Mutations in a minibinder against an N-acetylmuramoyl-L-alanine amidase

Target, an N-acetylmuramoyl-L-alanine amidase from Actinomycetes: MHLTRRKFFGLTGAATAVAATGLVLPEIAHADTKALNPVWIESPNFTAGRGGAAVDKIVIHHMAGTRAATDSWFQQTEAQVSAHYGIGEGQLSQYVAEENTAWHAGDSAANRSSIGIEHSADIGRPPDDYTYNTSIELCTDLCRRYGIDPNTGILPHKQFSSTDCPGEINLQRIIDGVNAAL

Starting design, a 93-residue minibinder: MSFLDLLSPEQREKFEEKFFQFLSDMRMADDLFELGLQNRIEEAKEQGILNDPETFLSTFGPKIRKIITFSLKQRKKIIIRFRKQVIEILEMQ

Here is the predicted structure of the unmutated complex.
């Protein structure tokens, strides 16, 4: 209970006091976007840390499937793929902590420097309004926390590897929504 | 005359729904299989062994085989599910 008083002030002294007592807080690994309250679905498919890279991009993906199918796939070690977040069918899932590198872009440098967001969508089945609105809220939170310019830092998967992803997702709708919310 | 012409209107609607779902499931498997392989190619490139076939095969061969086997297992599940759905549709009469 000693640490909750200090969170609201954000003072270096509070962090120093925690360090001086030697108390190791339970890992708050799943508190990356508190306002959106994602469902934590742990993936084993990630690299610890960012290799010193700053997070400066958000990469937009389509799932070519449902969010539930993606939830299942990302839990399986043999798949060797993941993202940080998945959105669809009224739910936001988080699979990988933002401090860690998810395996989503097909490009190692992009993986280290980005947040990967999957959207339930496919050819002929665009994201529904929940999925767009949740993506806009999440991207707004990320842009604020990481200092990402939505006009240059919200990018399609196909920019980083040979893929048609993110398919028919309207990237500009997301960018416009983030700009309006900032 | 196509197969769909042999179905009742209700059977045809359900078949088309399940067939599009089947195609979507297979596309997801394709996309994730390709990404899984690409992630390993990127890892090999960063380790500087992409142009060293002996080291590449010894280091990544087992993992690549697991990715392939996993993809085949998932695709088999998708096919079996679709076959079951088609049988159920045909038995609606």
């Amino acid at each position: 209970m000693h640490l909750t008083r200090r969170k609201f002030f954000g003072l270096t002294g509070a962090a120093t006091a925690v360090a001086a007592t030697g108390l190791v807080l339970p890992e708050i690994a799943h508190a990356d976007t508190k306002a959106l309250n994602p469902v934590w679905i742990e993936s084993p498919n990630f690299t610890a840390g960012r290799g010193g890279a700053a997070v400066d991009k958000i990469v937009i993906h389509h799932m070519a499937g449902t969010r539930a199918a993606t939830d299942s796939w990302f839990q399986q070690t043999e798949a060797q793929v993941s993202a940080h977040y998945g959105i669809g069918e009224g739910q936001l899932s988080q699979y990988v902590a933002e401090e860690n590198t998810a395996w989503h872009a097909g490009d190692s440098a992009a993986n280290r420097s980005s947040i990967g967001i999957e959207h339930s969508a496919d050819i002929g089945r665009p994201p529904d309004d929940y999925t767009y609105n949740t993506s806009i809220e999440l991207c707004t939170d990320l842009c604020r926390r990481y200092g990402i310019d939505p006009n240059t830092g919200i990018l399609p998967h196909k920019q980083f590897s040979s893929t048609d992803c993110p398919g028919e997702i309207n990237l500009q709708r997301i960018i416009d929504g983030v700009n309006a919310a900032l | 005359m196509s197969f769909l012409d042999l179905l009742s209107p209700e059977q045809r609607e359900k078949f088309e729904e399940k067939f599009f779902q089947f195609l979507s499931d297979m596309r997801m498997a394709d996309d994730l299989f390709e990404l899984g392989l690409q992630n390993r190619i990127e890892e090999a490139k960063e380790q500087g062994i992409l142009n060293d076939p002996e080291t590449f095969l010894s280091t990544f061969g087992p993992k690549i085989r697991k990715i392939i086997t996993f993809s085949l297992k998932q695709r088999k599940k998708i096919i079996i599910r679709f076959r079951k759905q088609v049988i159920e549709i045909l038995e609606m009469q």

The binder meets the target with two helices. Helix 1 runs from target Ala64 and Asp122, past Trp73 and Val81, to the loop spanning Trp103 to Asp107 and the nearby Ser108 and Arg112. Helix 2 lies against target Trp73, Gln76 and Glu78 to Gln80. All structures and changes in binding described here are predictions, not measurements. Each step mutates the binder, starting from the best design so far, and is compared with that design.

Step 1. G36A adds a methyl group in helix 1, where the glycine only grazes target Ala79, Gln80 and Val81, and Q93N shortens the last residue, which has no persistent target contact. Predicted affinity is higher, and both mutations are kept. Binder Ala36 grazes the same residues, while Asn93 stays free. The contacts do not explain the gain, although alanine may stabilize the helix better than glycine.

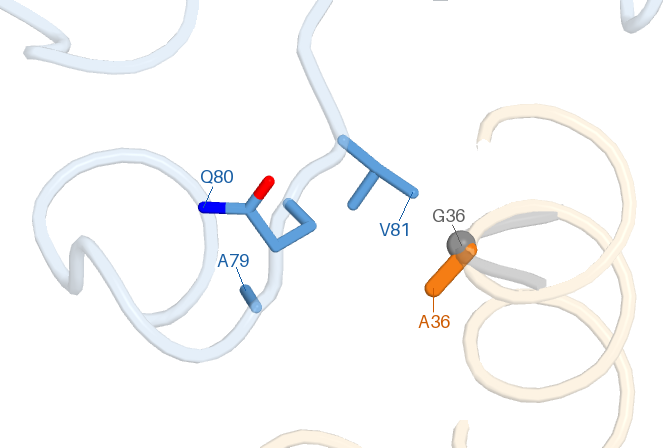
G36A beside target Ala79, Gln80 and Val81, with the old side chain in gray, the new one in orange and target residues in blue. Each close-up shows one of several predicted models, with close polar atoms joined by dashes; the text counts only contacts that most of the models share.

Step 2. E42Q neutralizes a glutamate that rests against target Gly106 and the similarly charged Asp107 and hydrogen-bonds to the Ser108 backbone. K76R alters a helix 2 residue outside the interface. Predicted affinity is essentially unchanged, and neither is kept. Binder Gln42 only skims these target residues, so weaker contact may offset any relief of charge repulsion.

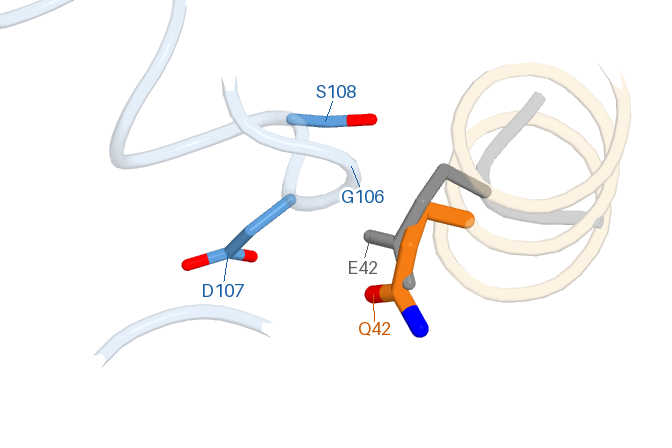
E42Q with target Gly106, Asp107 and Ser108.

Step 3. S24Y replaces a helix 1 serine that hydrogen-bonds to target Asp122 and the Ala64 backbone, and M28Q replaces a methionine lying against target Gly65, Ala69, Thr70 and Trp73. The modelled interface deteriorates, and the pair is dropped. Binder Tyr24 touches target Asp122 without the serine's hydrogen bonds. Binder Gln28 bonds to target Thr70 and the Met63 backbone but leaves Trp73. The new polar contacts probably fail to repay those losses.

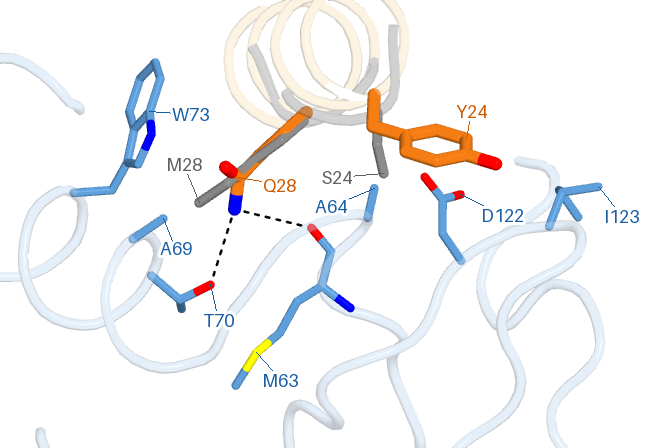
S24Y and M28Q with target Met63, Ala64, Thr70, Trp73 and Asp122.

Step 4. D31N neutralizes a helix 1 aspartate in marginal contact with target His62 and Ala64, while E42Q again changes the glutamate beside target Gly106 to Ser108. The combination is predicted to be harmless but brings no gain and is not adopted. Binder Asn31 remains marginal, and Gln42 retains only its contact with target Asp107. Neither negative charge appears essential.

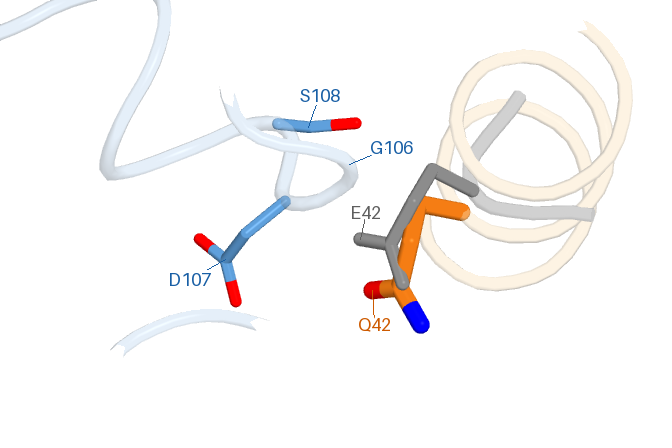
E42Q next to target Gly106, Asp107 and Ser108.

Step 5. L35M changes the helix 1 leucine seated against target Val81 and His104. F70Y adds a hydroxyl to the helix 2 ring that covers target Trp73, Gln76, Glu78 and Ala79. Predicted affinity is much lower, and both are discarded. The new side chains keep the same partners, so their contacts do not explain the drop. Altered shape may shift the helices, since binder Asn39 changes backbone partners and Glu42 loses its bond to target Ser108.

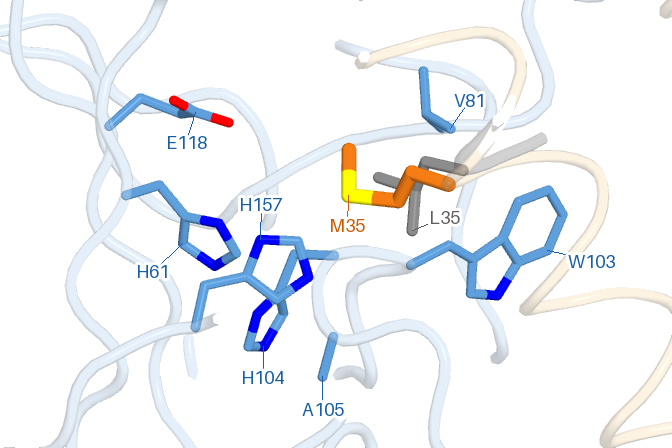
L35M among target Val81, Trp103, His104 and His157.

Step 6. L32M replaces a helix 1 leucine touching target Trp73 and Val81, and R40E reverses the charge of an arginine hydrogen-bonded to target Gln80. The variant is expected to bind about equally well and is not retained. Binder Met32 keeps target Trp73 and trades Val81 for Phe74, while binder Glu40 forms no bond to target Gln80. This suggests that position 32 accepts another hydrophobic residue and that the arginine is dispensable.

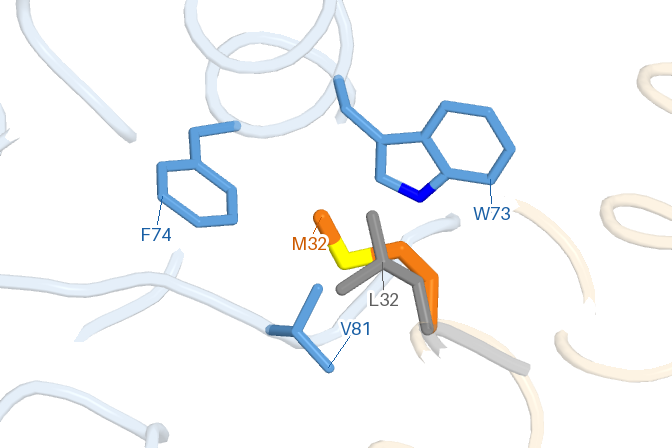
L32M with target Trp73, Phe74 and Val81.

Step 7. M28F puts a ring in place of the methionine against target Gly65, Ala69, Thr70 and Trp73, and R65K changes a helix 2 residue without lasting target contact. The pair is expected to reduce affinity and is set aside. Binder Phe28 exchanges target Gly65 and Thr70 for Met63 and Ala64, and binder Lys65 stays off the target. A rigid ring may follow this surface less well than flexible methionine.

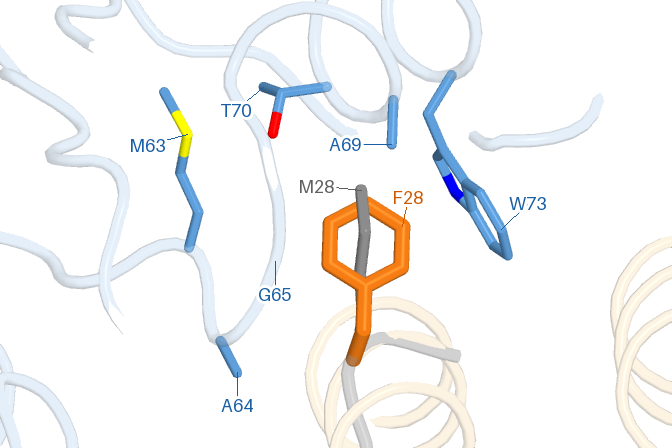
M28F with target Met63, Ala64, Gly65, Ala69, Thr70 and Trp73.

Step 8. A36L enlarges the alanine near target Ala79 to Val81, and E42I puts a hydrophobic residue in place of the glutamate bonded to the target Ser108 backbone. The result is expected to be a much weaker binder and is discarded. It cannot be placed reliably on the target, so its contacts are unknown. Leucine may crowd a close approach, and isoleucine's side chain cannot hydrogen-bond.

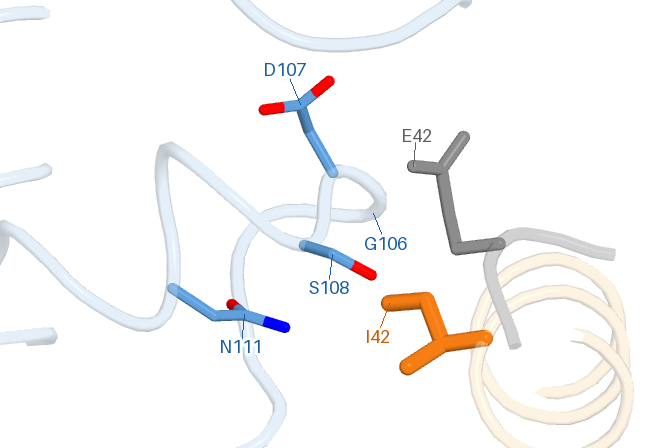
E42I with target Gly106, Asp107, Ser108 and Asn111.

Step 9. R40V removes the arginine bonded to target Gln80, and E42Q neutralizes the glutamate near target Asp107. The modelled interface improves, and this becomes the best design so far. Binder Val40 makes no lasting contact, while Gln42 lies against target Gly106 and Asp107 and keeps the Ser108 backbone bond. Removing repulsion while preserving contact plausibly helps. However, E42Q brings no gain with its partners in steps 2 and 4, so the credit belongs to the pair.

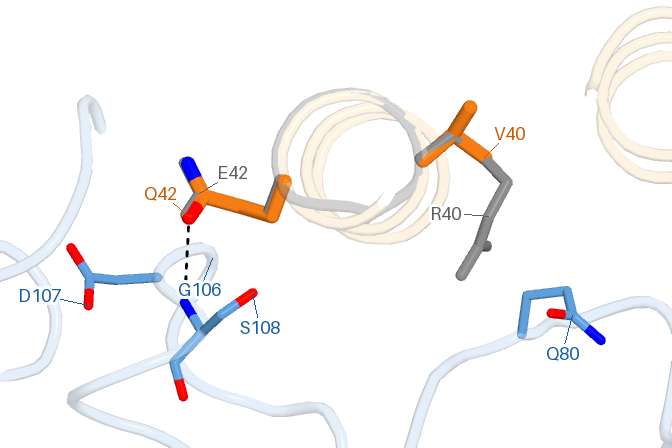
R40V and E42Q with target Gln80, Gly106, Asp107 and Ser108.

Step 10. N39S shortens the helix 1 asparagine that hydrogen-bonds to the target Gln80 backbone, and I67L changes a helix 2 residue that also touches Gln80. Together they are predicted to be harmful, and neither is kept. Binder Leu67 preserves its contact, but Ser39 merely brushes target Gly106. Serine is probably too short to make the backbone bond.

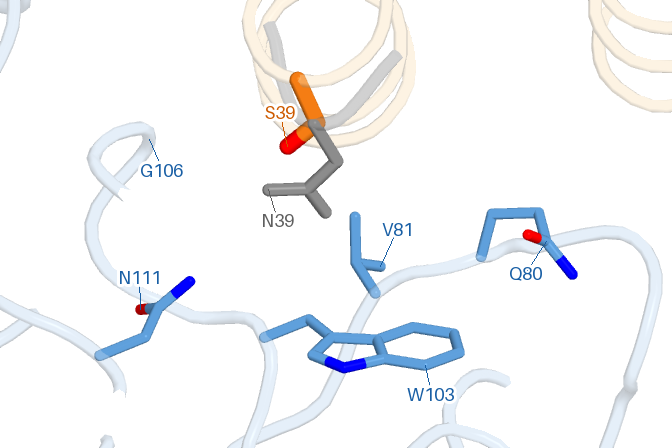
N39S with target Gln80, Val81, Trp103 and Gly106.

Step 11. L32I and L35Q change the leucines that share target Val81, the first also touching Trp73 and the second His104. The modelled interface deteriorates sharply, and the variant is dropped. Binder Ile32 keeps its partners and adds target Ala79, whereas binder Gln35 exchanges target His104 for His157. Burying a polar amide in place of leucine is a likely cost, though isoleucine's branching may also matter.

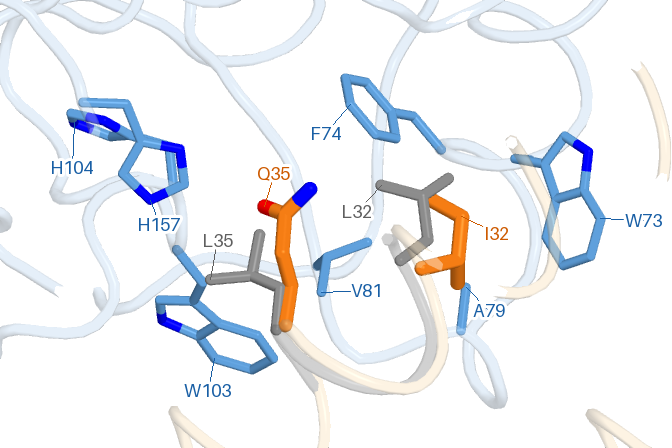
L32I and L35Q with target Trp73, Ala79, Val81, His104 and His157.

Step 12. L35F enlarges the leucine against target Val81 and His104, and I67K introduces a charge where isoleucine meets target Gln80. Predicted affinity is far lower, so both are rejected. No dependable binding arrangement emerges. The ring may be too bulky for the leucine's space, but the lysine's effect cannot be separated.

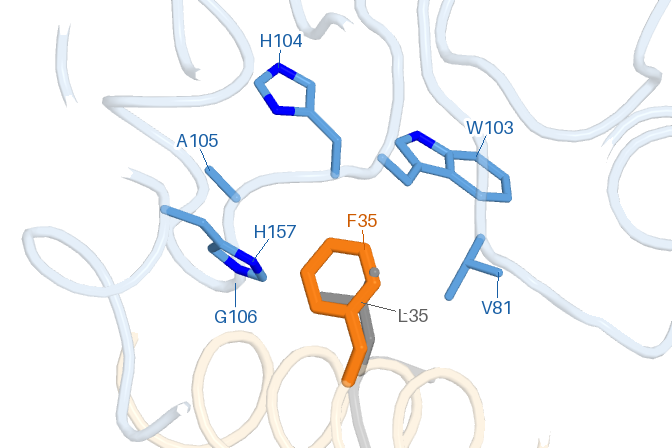
L35F with target Val81, Trp103, His104 and His157.

Step 13. A36N replaces the alanine near target Ala79 to Val81, and F70Q replaces the ring over target Trp73, Gln76, Glu78 and Ala79. These mutations are expected to reduce affinity greatly and are not kept. The binder's position becomes uncertain. Crowding at position 36 and loss of aromatic packing at position 70 are both plausible causes.

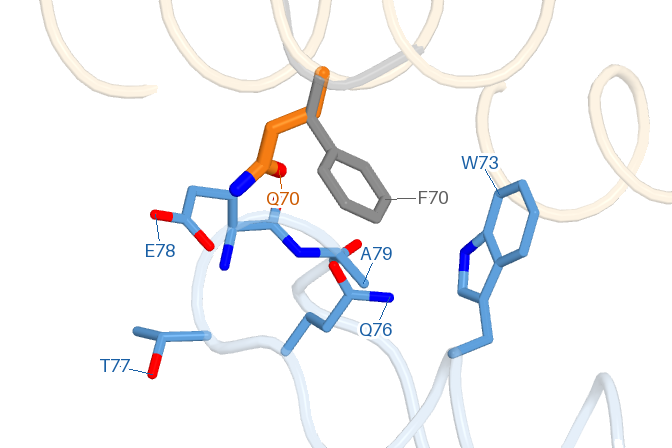
F70Q, overlaid on the earlier design's pose, with target Trp73, Gln76, Glu78 and Ala79.

Step 14. S24K changes the serine bonded to target Asp122, and L35Q again replaces the leucine against target Val81 and His104. A much weaker binder is expected, and the best design so far stands. Binder Lys24 loses the bond and lies against target Arg125, another positive residue, while binder Gln35 makes only glancing contacts. Repulsion and looser packing probably both contribute.

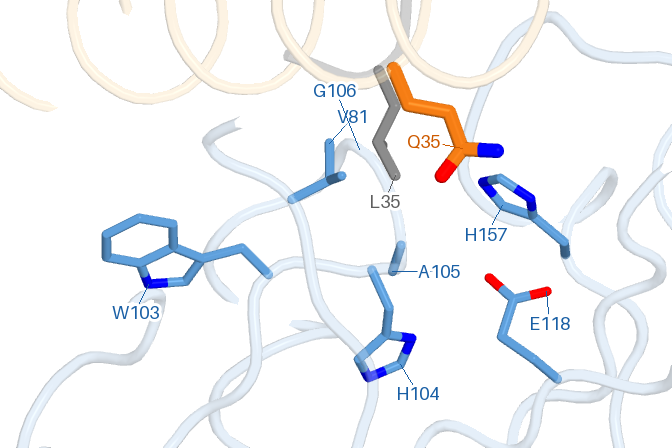
L35Q with target Val81, His104, Glu118 and His157.

Step 15. R27M removes a helix 1 arginine that touches target Ala64 and forms a salt bridge with Asp122. E34R reverses the charge of a glutamate just within reach of target Ser162. The pair is predicted to be very harmful and is discarded. The complex is too uncertain to assign contacts. Methionine cannot form the salt bridge, which is a likely cost, although the new arginine may also interfere.

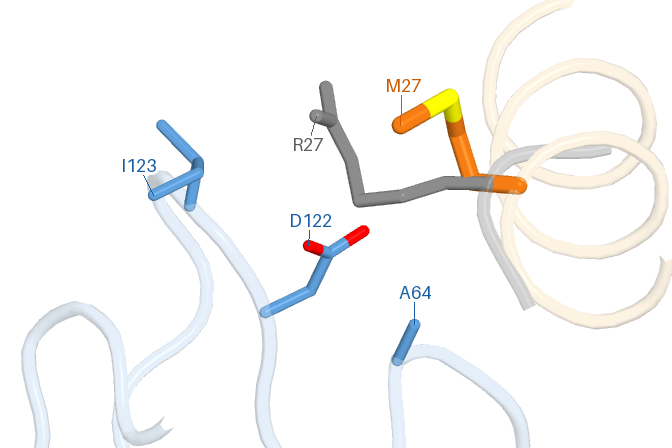
R27M, overlaid on the earlier design's pose, with target Ala64, Asp122 and Ile123.

Step 16. L35A trims the leucine against target Val81 and His104, and E46Q neutralizes a helix 1 glutamate that touches target Ser108 and forms a salt bridge with Arg112. Predicted affinity is much lower, and neither is retained. Binder Ala35 scarcely reaches target Val81, and binder Gln46 hydrogen-bonds to target Ser108 but has no salt bridge. Either the vacated space or the lost charge pair could account for the drop.

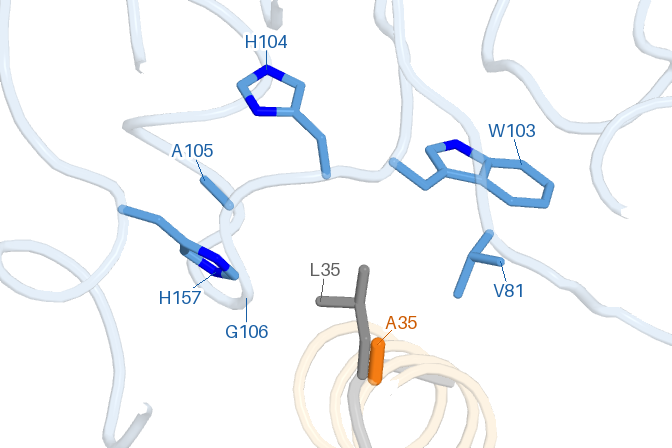
L35A with target Val81, Trp103, His104 and His157.

Step 17. A36T puts a branched residue in place of the alanine near target Ala79 to Val81, and Q74M replaces a helix 2 glutamine resting on target Trp73. The modelled interface deteriorates severely, and the pair is dropped. The variant has no well-defined placement on the target. Like leucine and asparagine, threonine may be too large at position 36, though the methionine could share responsibility.

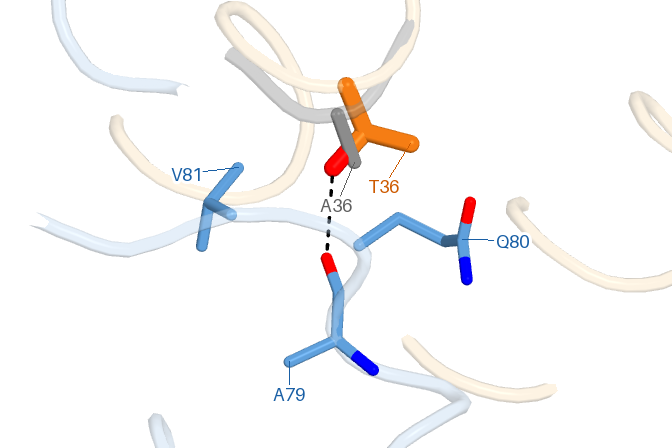
A36T with target Ala79, Gln80 and Val81.

The best design overall comes from step 9 and carries G36A, R40V, E42Q and Q93N. Its predicted affinity is higher than that of the starting design, and its interface is modelled with confidence.

Final design: MSFLDLLSPEQREKFEEKFFQFLSDMRMADDLFELALQNVIQEAKEQGILNDPETFLSTFGPKIRKIITFSLKQRKKIIIRFRKQVIEILEMN

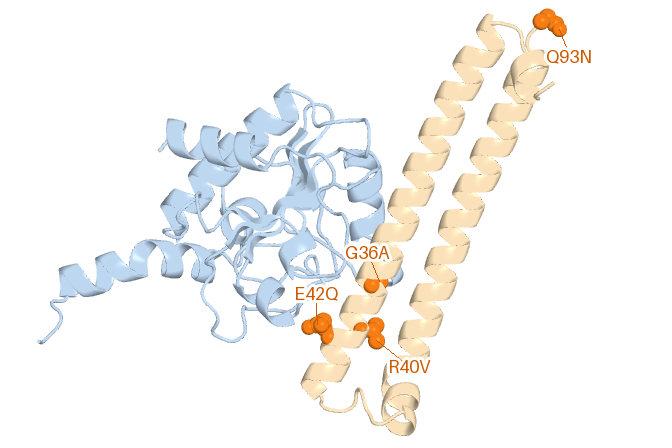
The whole final complex, with the target in pale blue, the binder in pale orange and side chains that differ from the start as orange spheres.

The predictions favor a hydrophobic center on helix 1, with binder Met28, Ala29 and Leu32 around target Trp73, and binder Leu35 against target Val81 and His104. Helix 2 supports it with Phe70 and Gln74 on target Trp73, and with binder Lys63 and Ile67 on target Gln80. Leucine appears best at position 35, where variants with methionine, glutamine, phenylalanine or alanine all have much lower predicted affinity. Position 36 appears to need a small residue, preferably alanine. Methionine is favored at 28 and phenylalanine at 70, while position 32 tolerates methionine.

Around this center, the predictions favor polar anchors. Binder Ser24 and Arg27 engage target Asp122, binder Asn39 reaches the target Gln80 backbone, and binder Glu46 pairs with target Arg112. Beside target Asp107, a neutral glutamine at binder position 42 is favored when combined with valine at 40. The changes to avoid are bulk at 24 or 36, a polar or reshaped side chain at 28, 35 or 70, a shorter one at 39, and loss of either salt bridge. Because every step changes two residues, each of these single-position preferences remains an inference.